Biochemist: The target is a glutaredoxin domain-containing protein from Actinomycetota.

Target sequence: MSAVEIEFYWRPGCGFCSALHRPLAASGLPVREINIWDDPAGAARVREIADGTETVPTVVVGERTFVNPSWAEVEAAYKAETA

Starting nanobody: QVQLQESGGGLVQAGGSLRLSCAASGRLDNLEGWGWFRQAPGKEREFVATIQVSDGKTYYTDSVKGRFTISRDNAKNTVYLQMNSLKPDDTAVYYCAAIVLVELKKGTYPDTFYWGQGTQVTVSS

Computed backbone of the complex, before any changes:
């Protein structure tokens, strides 16, 4: 049973989003992808995390939140959450 | 400063086609992409289509995939939206946008949009 999905908030055309998505997708880890331009609740979640801005990529792993993280940061957070 | 002007809207019967144009004047520093958005009465403005400047990749909202095509003509500084198989639900004011990415703080990149004035598209049954 997997209790943790990586939440990946993005928007179409975002270069930083694509750069993070490549290693994330290649990892095979469980990811829920939220396009904030199609998901007002997702946009609101990003504003909670990113000091009122809609900055993407934004990542949530369990209770840990990240604005524009590296893949290494996301991977370490996932390992810590599932250890 | 940049100014954007949409054209090509109008009244069309369901199943018909329209081609929207958006002409840009001026220069856009830090341009990431172009987009089309639309707003129906009583609703929030919603994403329709975008095209990346760097590689020309396109993205569409699900309800228009296969029917709408965004494209650009760099020589004319113009972006287009070809709208085919129009439905009454496509009725809206359509806005062209220039999308720039401006860093406000380290790691914080809110979108900055330059918007056109809008062009009305009305699709009758």
């Amino acid at each position: 049973m997997s209790a943790v999905e990586i939440e990946f908030y993005w928007r179409p055309g975002c270069g930083f989003c694509s750069a993070l998505h490549r290693p994330l997708a290649a990892s095979g880890l469980p990811v829920r992808e939220i396009n904030i331009w199609d998901d007002p609740a997702g946009a609101a979640r990003v504003r909670e995390i990113a000091d009122g801005t809609e900055t993407v990529p934004t990542v949530v792993v369990g209770e840990r939140t990240f604005v524009n993280p590296s893949w290494a940061e996301v991977e370490a957070a996932y390992k810590a959450e599932t250890a | 400063q940049v100014q954007l002007q949409e054209s090509g809207g109008g009244l069309v019967q369901a199943g018909g086609s329209l081609r929207l144009s958006c002409a840009a004047s001026g220069r856009l520093d830090n341009l990431e992409g172009w987009g089309w958005f639309r707003q129906a009465p009583g609703k929030e403005r919603e994403f329709v289509a975008t095209i990346q400047v760097s590689d020309g990749k396109t993205y569409y909202t699900d309800s228009v995939k296969g029917r709408f095509t965004i494209s650009r003509d760099n020589a004319k500084n113009t972006v287009y939206l070809q709208m085919n198989s129009l439905k009454p639900d496509d009725t809206a004011v359509y806005y062209c946008a220039a999308i720039v990415l401006v860093e406000l703080k380290k790691g914080t990149y809110p979108d900055t949009f330059y918007w056109g004035q809008g062009t009305q598209v009305t699709v009758s049954s």

All structures and outcomes discussed here are computed predictions rather than measurements.

Numbering sequentially along each chain, what comes of changing the binder's glycine 33 to methionine in CDR1?

Structural biologist: It is predicted to be neutral. Gly33 has no stable contact, whereas methionine reaches the target's Gly13 and Trp37. Elsewhere, binder Glu44 gains packing against target Pro40, but binder Thr50 loses target Pro12. The starting design remains the incumbent, our best so far.

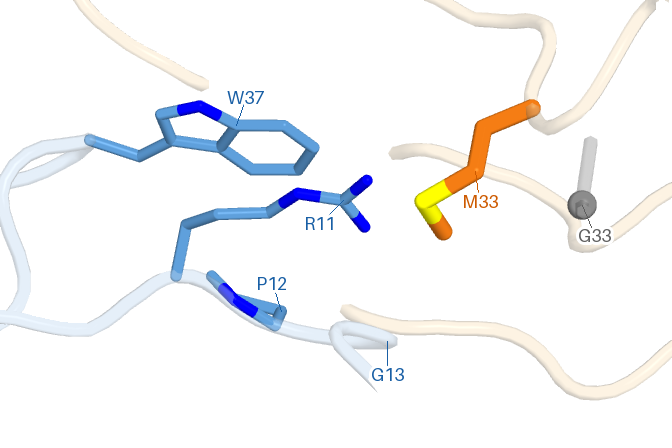
Glycine 33 to methionine near target Gly13 and Trp37, with the old side chain gray, the new one orange and target residues blue. In every panel, a dashed line is a polar contact in that particular model; only those that persist from model to model count as bonds in the text.

Biochemist: What about its neighbour, glutamate 32 to tyrosine?

Structural biologist: The modelled interface deteriorates. Glu32 forms a salt bridge with target Arg11 and a hydrogen bond to the backbone of target Gly15. The variant has no reliable pose, perhaps because a bulky, uncharged ring cannot replace that carboxylate.

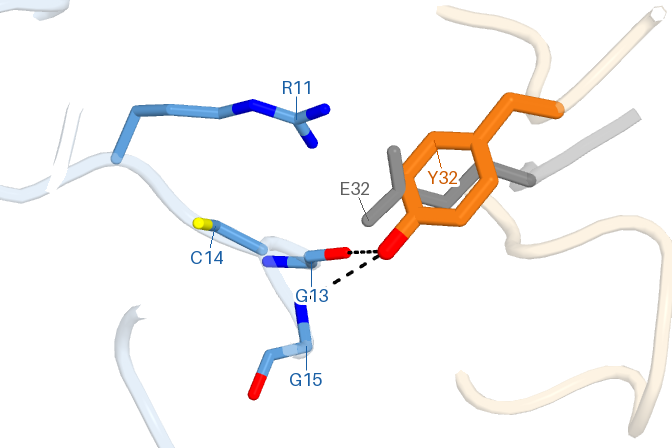
Glutamate 32 to tyrosine, with target Arg11 and Gly15.

Biochemist: And leucine 28 to threonine in CDR1, with isoleucine 99 to leucine in CDR3?

Structural biologist: The pair is predicted to be neutral and is not kept. Neither residue at 28 holds a contact. Ile99 rests against target Trp37, while leucine only grazes target Arg11. The binder shifts, losing the Glu32 salt bridge and Thr50's packing, so the contacts don't explain the even result.

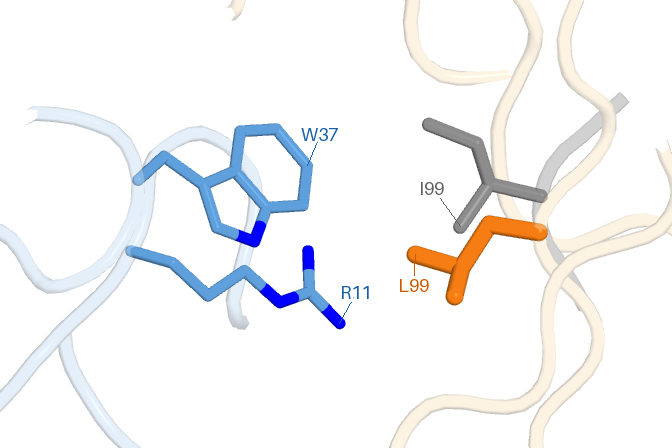
Isoleucine 99 to leucine, with target Arg11 and Trp37.

Biochemist: Suppose glutamate 32 to tyrosine comes with proline 110 to isoleucine in CDR3?

Structural biologist: That is predicted to be deleterious, with no dependable placement of the binder. Pro110 only brushes target Thr55. Since Tyr32 is unfavorable alone, we learn little about Ile110.

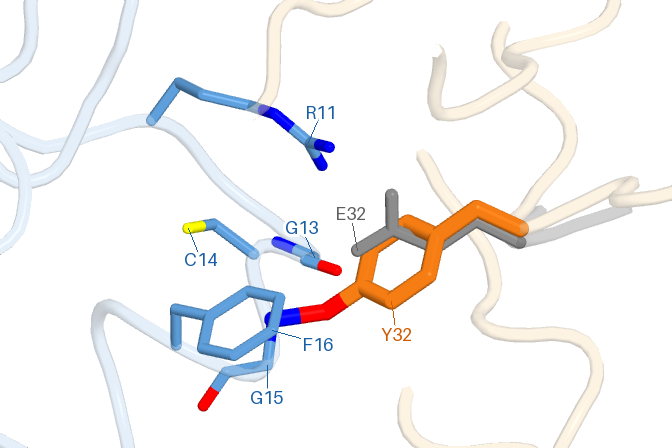
Glutamate 32 to tyrosine, with target Arg11, Gly15 and Phe16.

Biochemist: How about isoleucine 99 to proline and proline 110 to leucine?

Structural biologist: The modelled interface deteriorates, and the pose is uncertain. Proline could disturb both the CDR3 backbone and the packing on target Trp37, but the two substitutions cannot be separated.

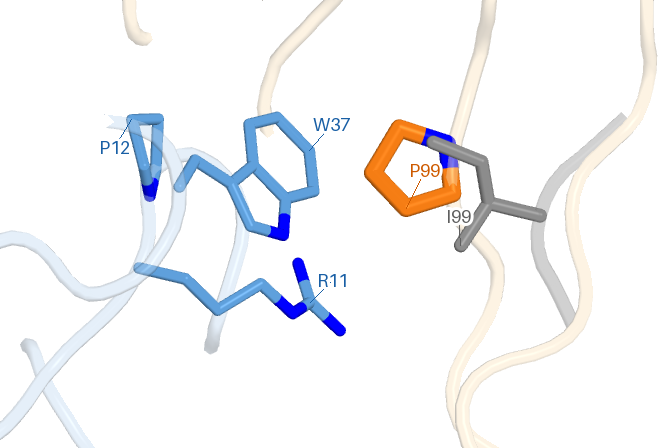
Isoleucine 99 to proline, with target Arg11, Pro12 and Trp37.

Biochemist: What does isoleucine 99 to asparagine do alongside threonine 108 to serine, also in CDR3?

Structural biologist: Together they are predicted to be deleterious, and no trustworthy pose emerges. Thr108 has only marginal contact with target Thr55, so a polar amide replacing the hydrocarbon against target Trp37 is the likelier cause.

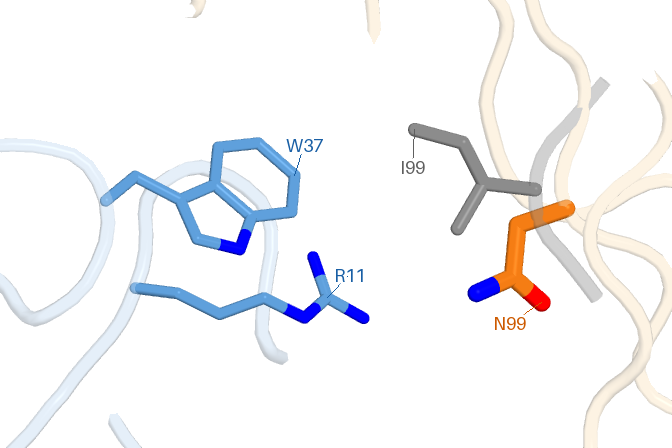
Isoleucine 99 to asparagine, laid onto the earlier design's pose, with target Arg11 and Trp37.

Biochemist: Staying in CDR3, what about tyrosine 109 to isoleucine with aspartate 111 to lysine?

Structural biologist: The modelled interface deteriorates, leaving the binder's position unresolved. Tyr109 lies against target Phe16, and Asp111 forms a salt bridge with target Arg11. Losing the ring or reversing the charge could each be responsible.

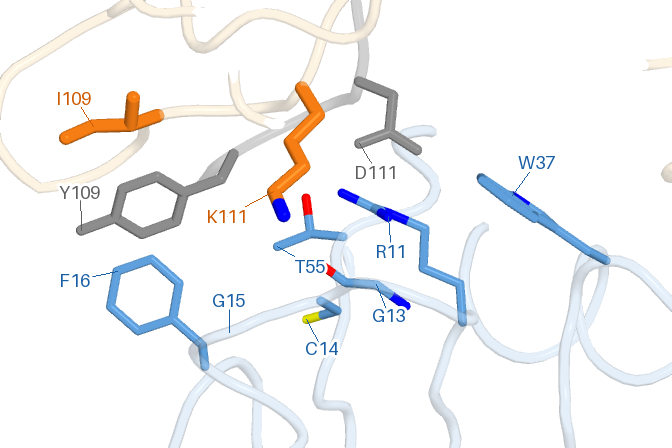
Tyrosine 109 to isoleucine and aspartate 111 to lysine, laid onto the earlier design's pose, with target Arg11 and Phe16.

Biochemist: And leucine 101 to lysine with phenylalanine 113 to tyrosine, in the same loop?

Structural biologist: The modelled interface improves, making this the incumbent. Leu101 scarcely reaches target Phe16, whereas lysine packs against it, though its positive charge sits near target Arg11. Tyr113 keeps phenylalanine's packing on target Trp37 and adds a hydrogen bond to it. Either gain might outweigh the repulsion.

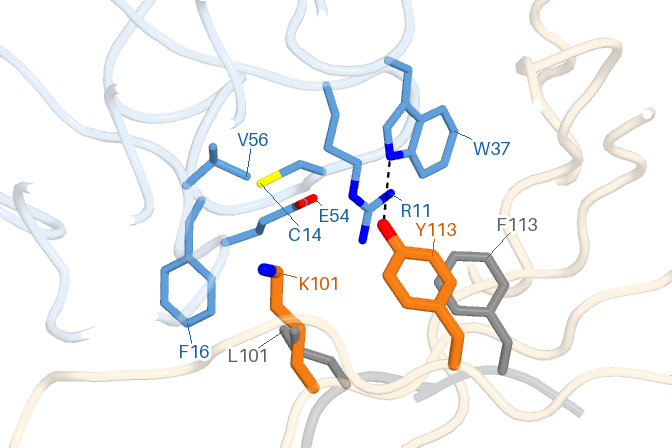
Leucine 101 to lysine and phenylalanine 113 to tyrosine, with target Arg11, Phe16 and Trp37.

Biochemist: What if glycine 33 to methionine returns, with glutamine 52 to asparagine in CDR2?

Structural biologist: This round is predicted to be beneficial, and both substitutions join the incumbent. Met33 adds packing on target Gly13, and the shorter amide at 52 trades packing on that glycine for a hydrogen bond to its backbone. Binder Phe47 loses target Pro12, and Tyr113 stops packing on target Trp37. Methionine alone is neutral in the starting design, which hints at Asn52, but the background differs now.

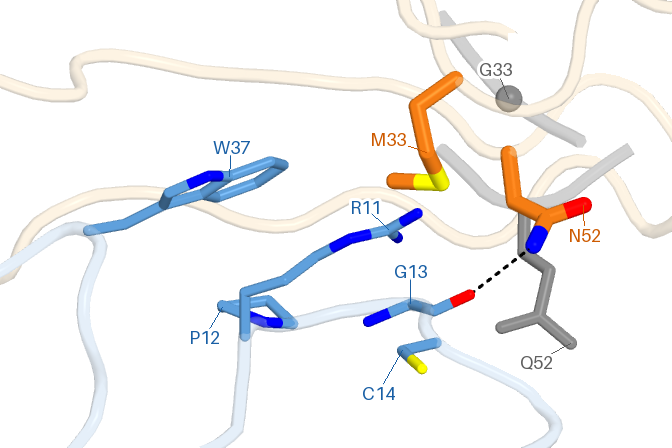
Glycine 33 to methionine and glutamine 52 to asparagine, with target Pro12, Gly13 and Trp37.

Biochemist: How does isoleucine 99 to leucine fare by itself?

Structural biologist: Here the modelled interface deteriorates sharply. Leucine still lies against target Trp37 and also reaches target Arg11, so lost contact is no explanation. Given its earlier neutral result beside Thr28, the fit of this differently branched side chain may depend on the surrounding design.

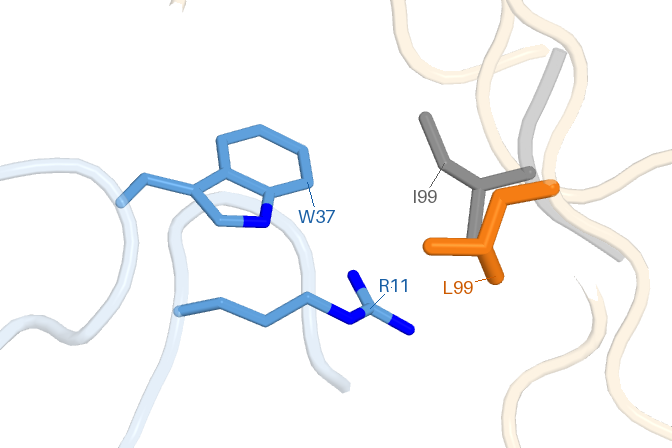
Isoleucine 99 to leucine, with target Arg11 and Trp37.

Biochemist: What about glycine 107 to alanine in CDR3, plus tyrosine 113 to isoleucine?

Structural biologist: They are predicted to be strongly deleterious, with no credible pose. In the incumbent, Gly107's backbone hydrogen-bonds to target Asn68, and Tyr113 to target Trp37 and Glu54. Alanine may restrict the loop, and isoleucine has no hydroxyl to offer.

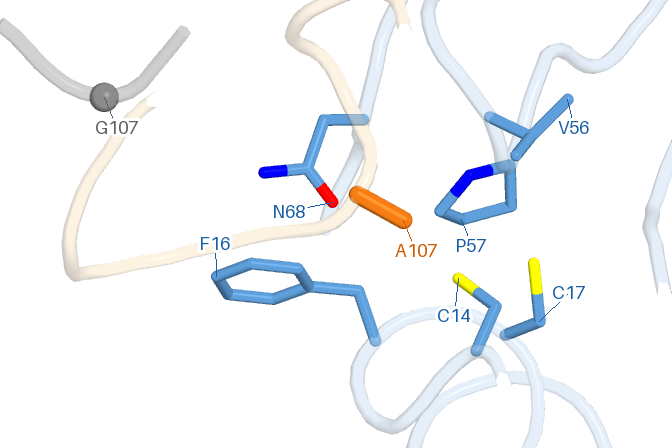
Glycine 107 to alanine, laid onto the earlier design's pose, with target Phe16, Val56 and Asn68.

Biochemist: And tyrosine 113 to proline alone?

Structural biologist: The modelled interface deteriorates greatly, and the binder cannot be placed with confidence. Proline removes the ring and its hydrogen-bonding hydroxyl while constraining the backbone, and either could matter.

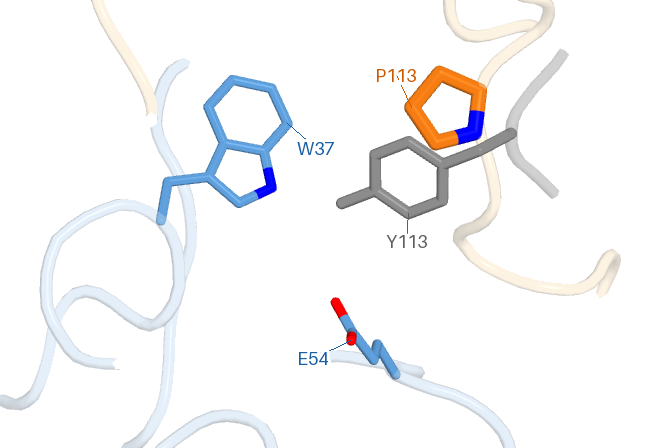
Tyrosine 113 to proline, with target Trp37 and Glu54.

Biochemist: What happens with isoleucine 99 to proline and leucine 104 to methionine, both in CDR3?

Structural biologist: The combination is predicted to be highly deleterious. The binder adopts a different pose, with Pro99 against target Phe16 instead of Trp37. Leu104's faint touch on target Thr53 gives way to no lasting contact. The loop may be reshaped, though neither substitution is isolated.

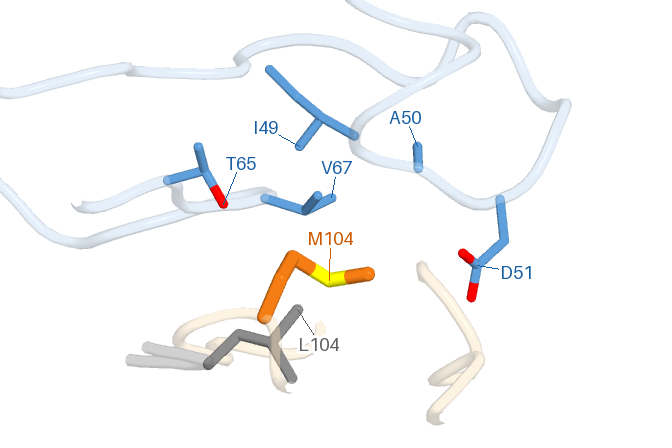
Leucine 104 to methionine, with the old binder laid onto the new pose, showing target Ile49, Asp51 and Val67.

Biochemist: How about tyrosine 59 to phenylalanine in CDR2, with isoleucine 99 to tyrosine?

Structural biologist: The modelled interface deteriorates severely, and no convincing pose remains. Phenylalanine retains the ring that Tyr59 lays against target Pro12 and Gly13, so I suspect crowding by Tyr99 near target Trp37, though the lost hydroxyl could contribute.

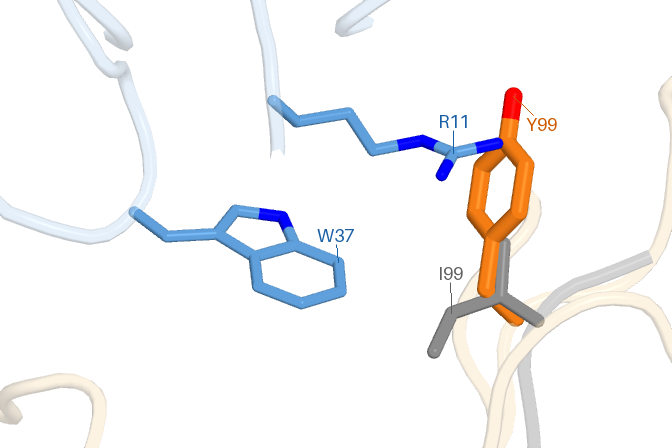
Isoleucine 99 to tyrosine, with target Arg11 and Trp37.

Biochemist: And proline 110 to valine?

Structural biologist: That is predicted to be beneficial, so Val110 enters the incumbent. Proline by now packs against target Thr53, while valine just skims target Thr55. The contacts don't account for the gain, but releasing proline's backbone constraint may let CDR3 settle better.

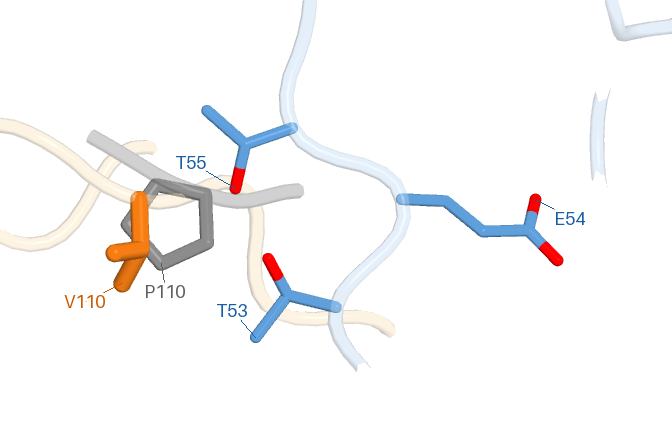
Proline 110 to valine, with target Thr53, Glu54 and Thr55.

Biochemist: What about glutamate 32 to aspartate with asparagine 52 to serine?

Structural biologist: The modelled interface deteriorates. Aspartate preserves the salt bridge to target Arg11, but serine loses the hydrogen bond to target Gly13's backbone. That loss is the more visible suspect, although both side chains are shortened.

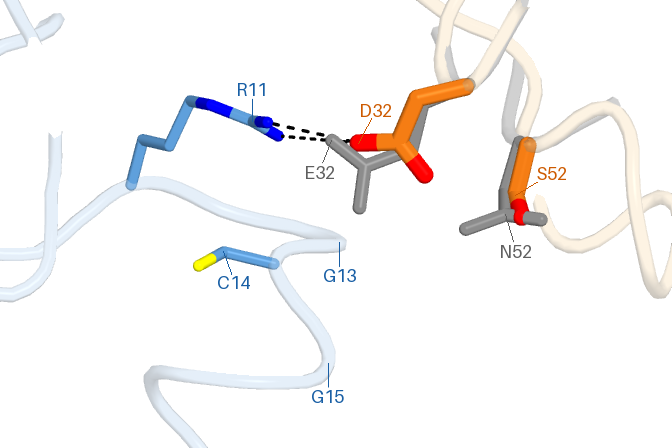
Glutamate 32 to aspartate and asparagine 52 to serine, with target Arg11 and Gly13.

Biochemist: And tyrosine 109 to glutamate?

Structural biologist: It is predicted to be deleterious. Glutamate still packs against target Phe16, but a charged group probably suits that nonpolar ring less well. Binder Asn52 also loses its hydrogen bond to target Gly13.

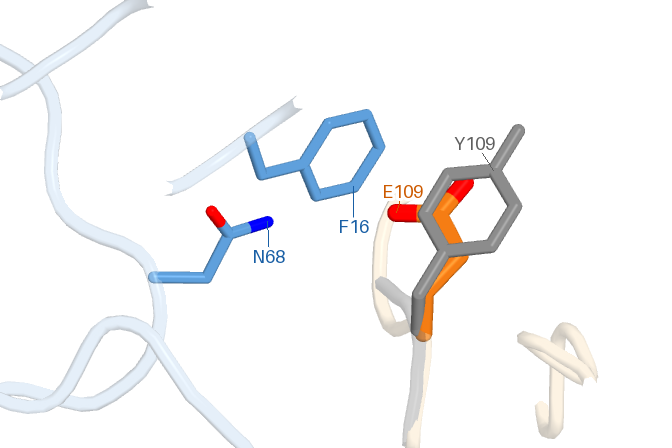
Tyrosine 109 to glutamate, with target Phe16 and Asn68.

Biochemist: Which design comes out best overall?

Structural biologist: The one carrying Met33, Asn52, Lys101, Val110 and Tyr113. Its modelled interface is confident and far better than the starting one.

Final nanobody: QVQLQESGGGLVQAGGSLRLSCAASGRLDNLEMWGWFRQAPGKEREFVATINVSDGKTYYTDSVKGRFTISRDNAKNTVYLQMNSLKPDDTAVYYCAAIVKVELKKGTYVDTYYWGQGTQVTVSS

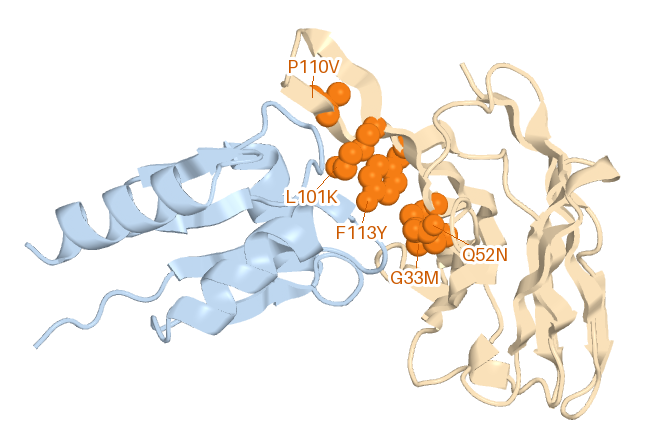
The final complex, with the target pale blue, the binder pale orange and side chains that differ from the start as orange spheres.

Biochemist: What does this target want from a binder?

Structural biologist: The predictions favor nonpolar packing around target Trp37, supplied by the binder's framework Phe37 and Phe47, Thr50, Ile99 and Tyr113, the last also hydrogen-bonding to it. They favor acidic side chains at binder positions 32 and 111 to pair with target Arg11, and Asp111 also hydrogen-bonds to target Thr55 and Val56.

Along the target's Pro12 and Gly13, the favored design offers Tyr59's ring, with Met33 packing on the glycine and Asn52's amide bonding to its backbone. Target Phe16 is met by the binder's aromatic Tyr109 and the long chain of Lys101, which also reaches the backbone of target Val56. At 110, valine is preferred to proline.

The predictions argue against tyrosine at 32, glutamate at 109 and proline at 113, and, less directly, against a positive charge at 111. They also favor keeping Ile99, since no design that replaces it improves, even with a side chain as similar as leucine.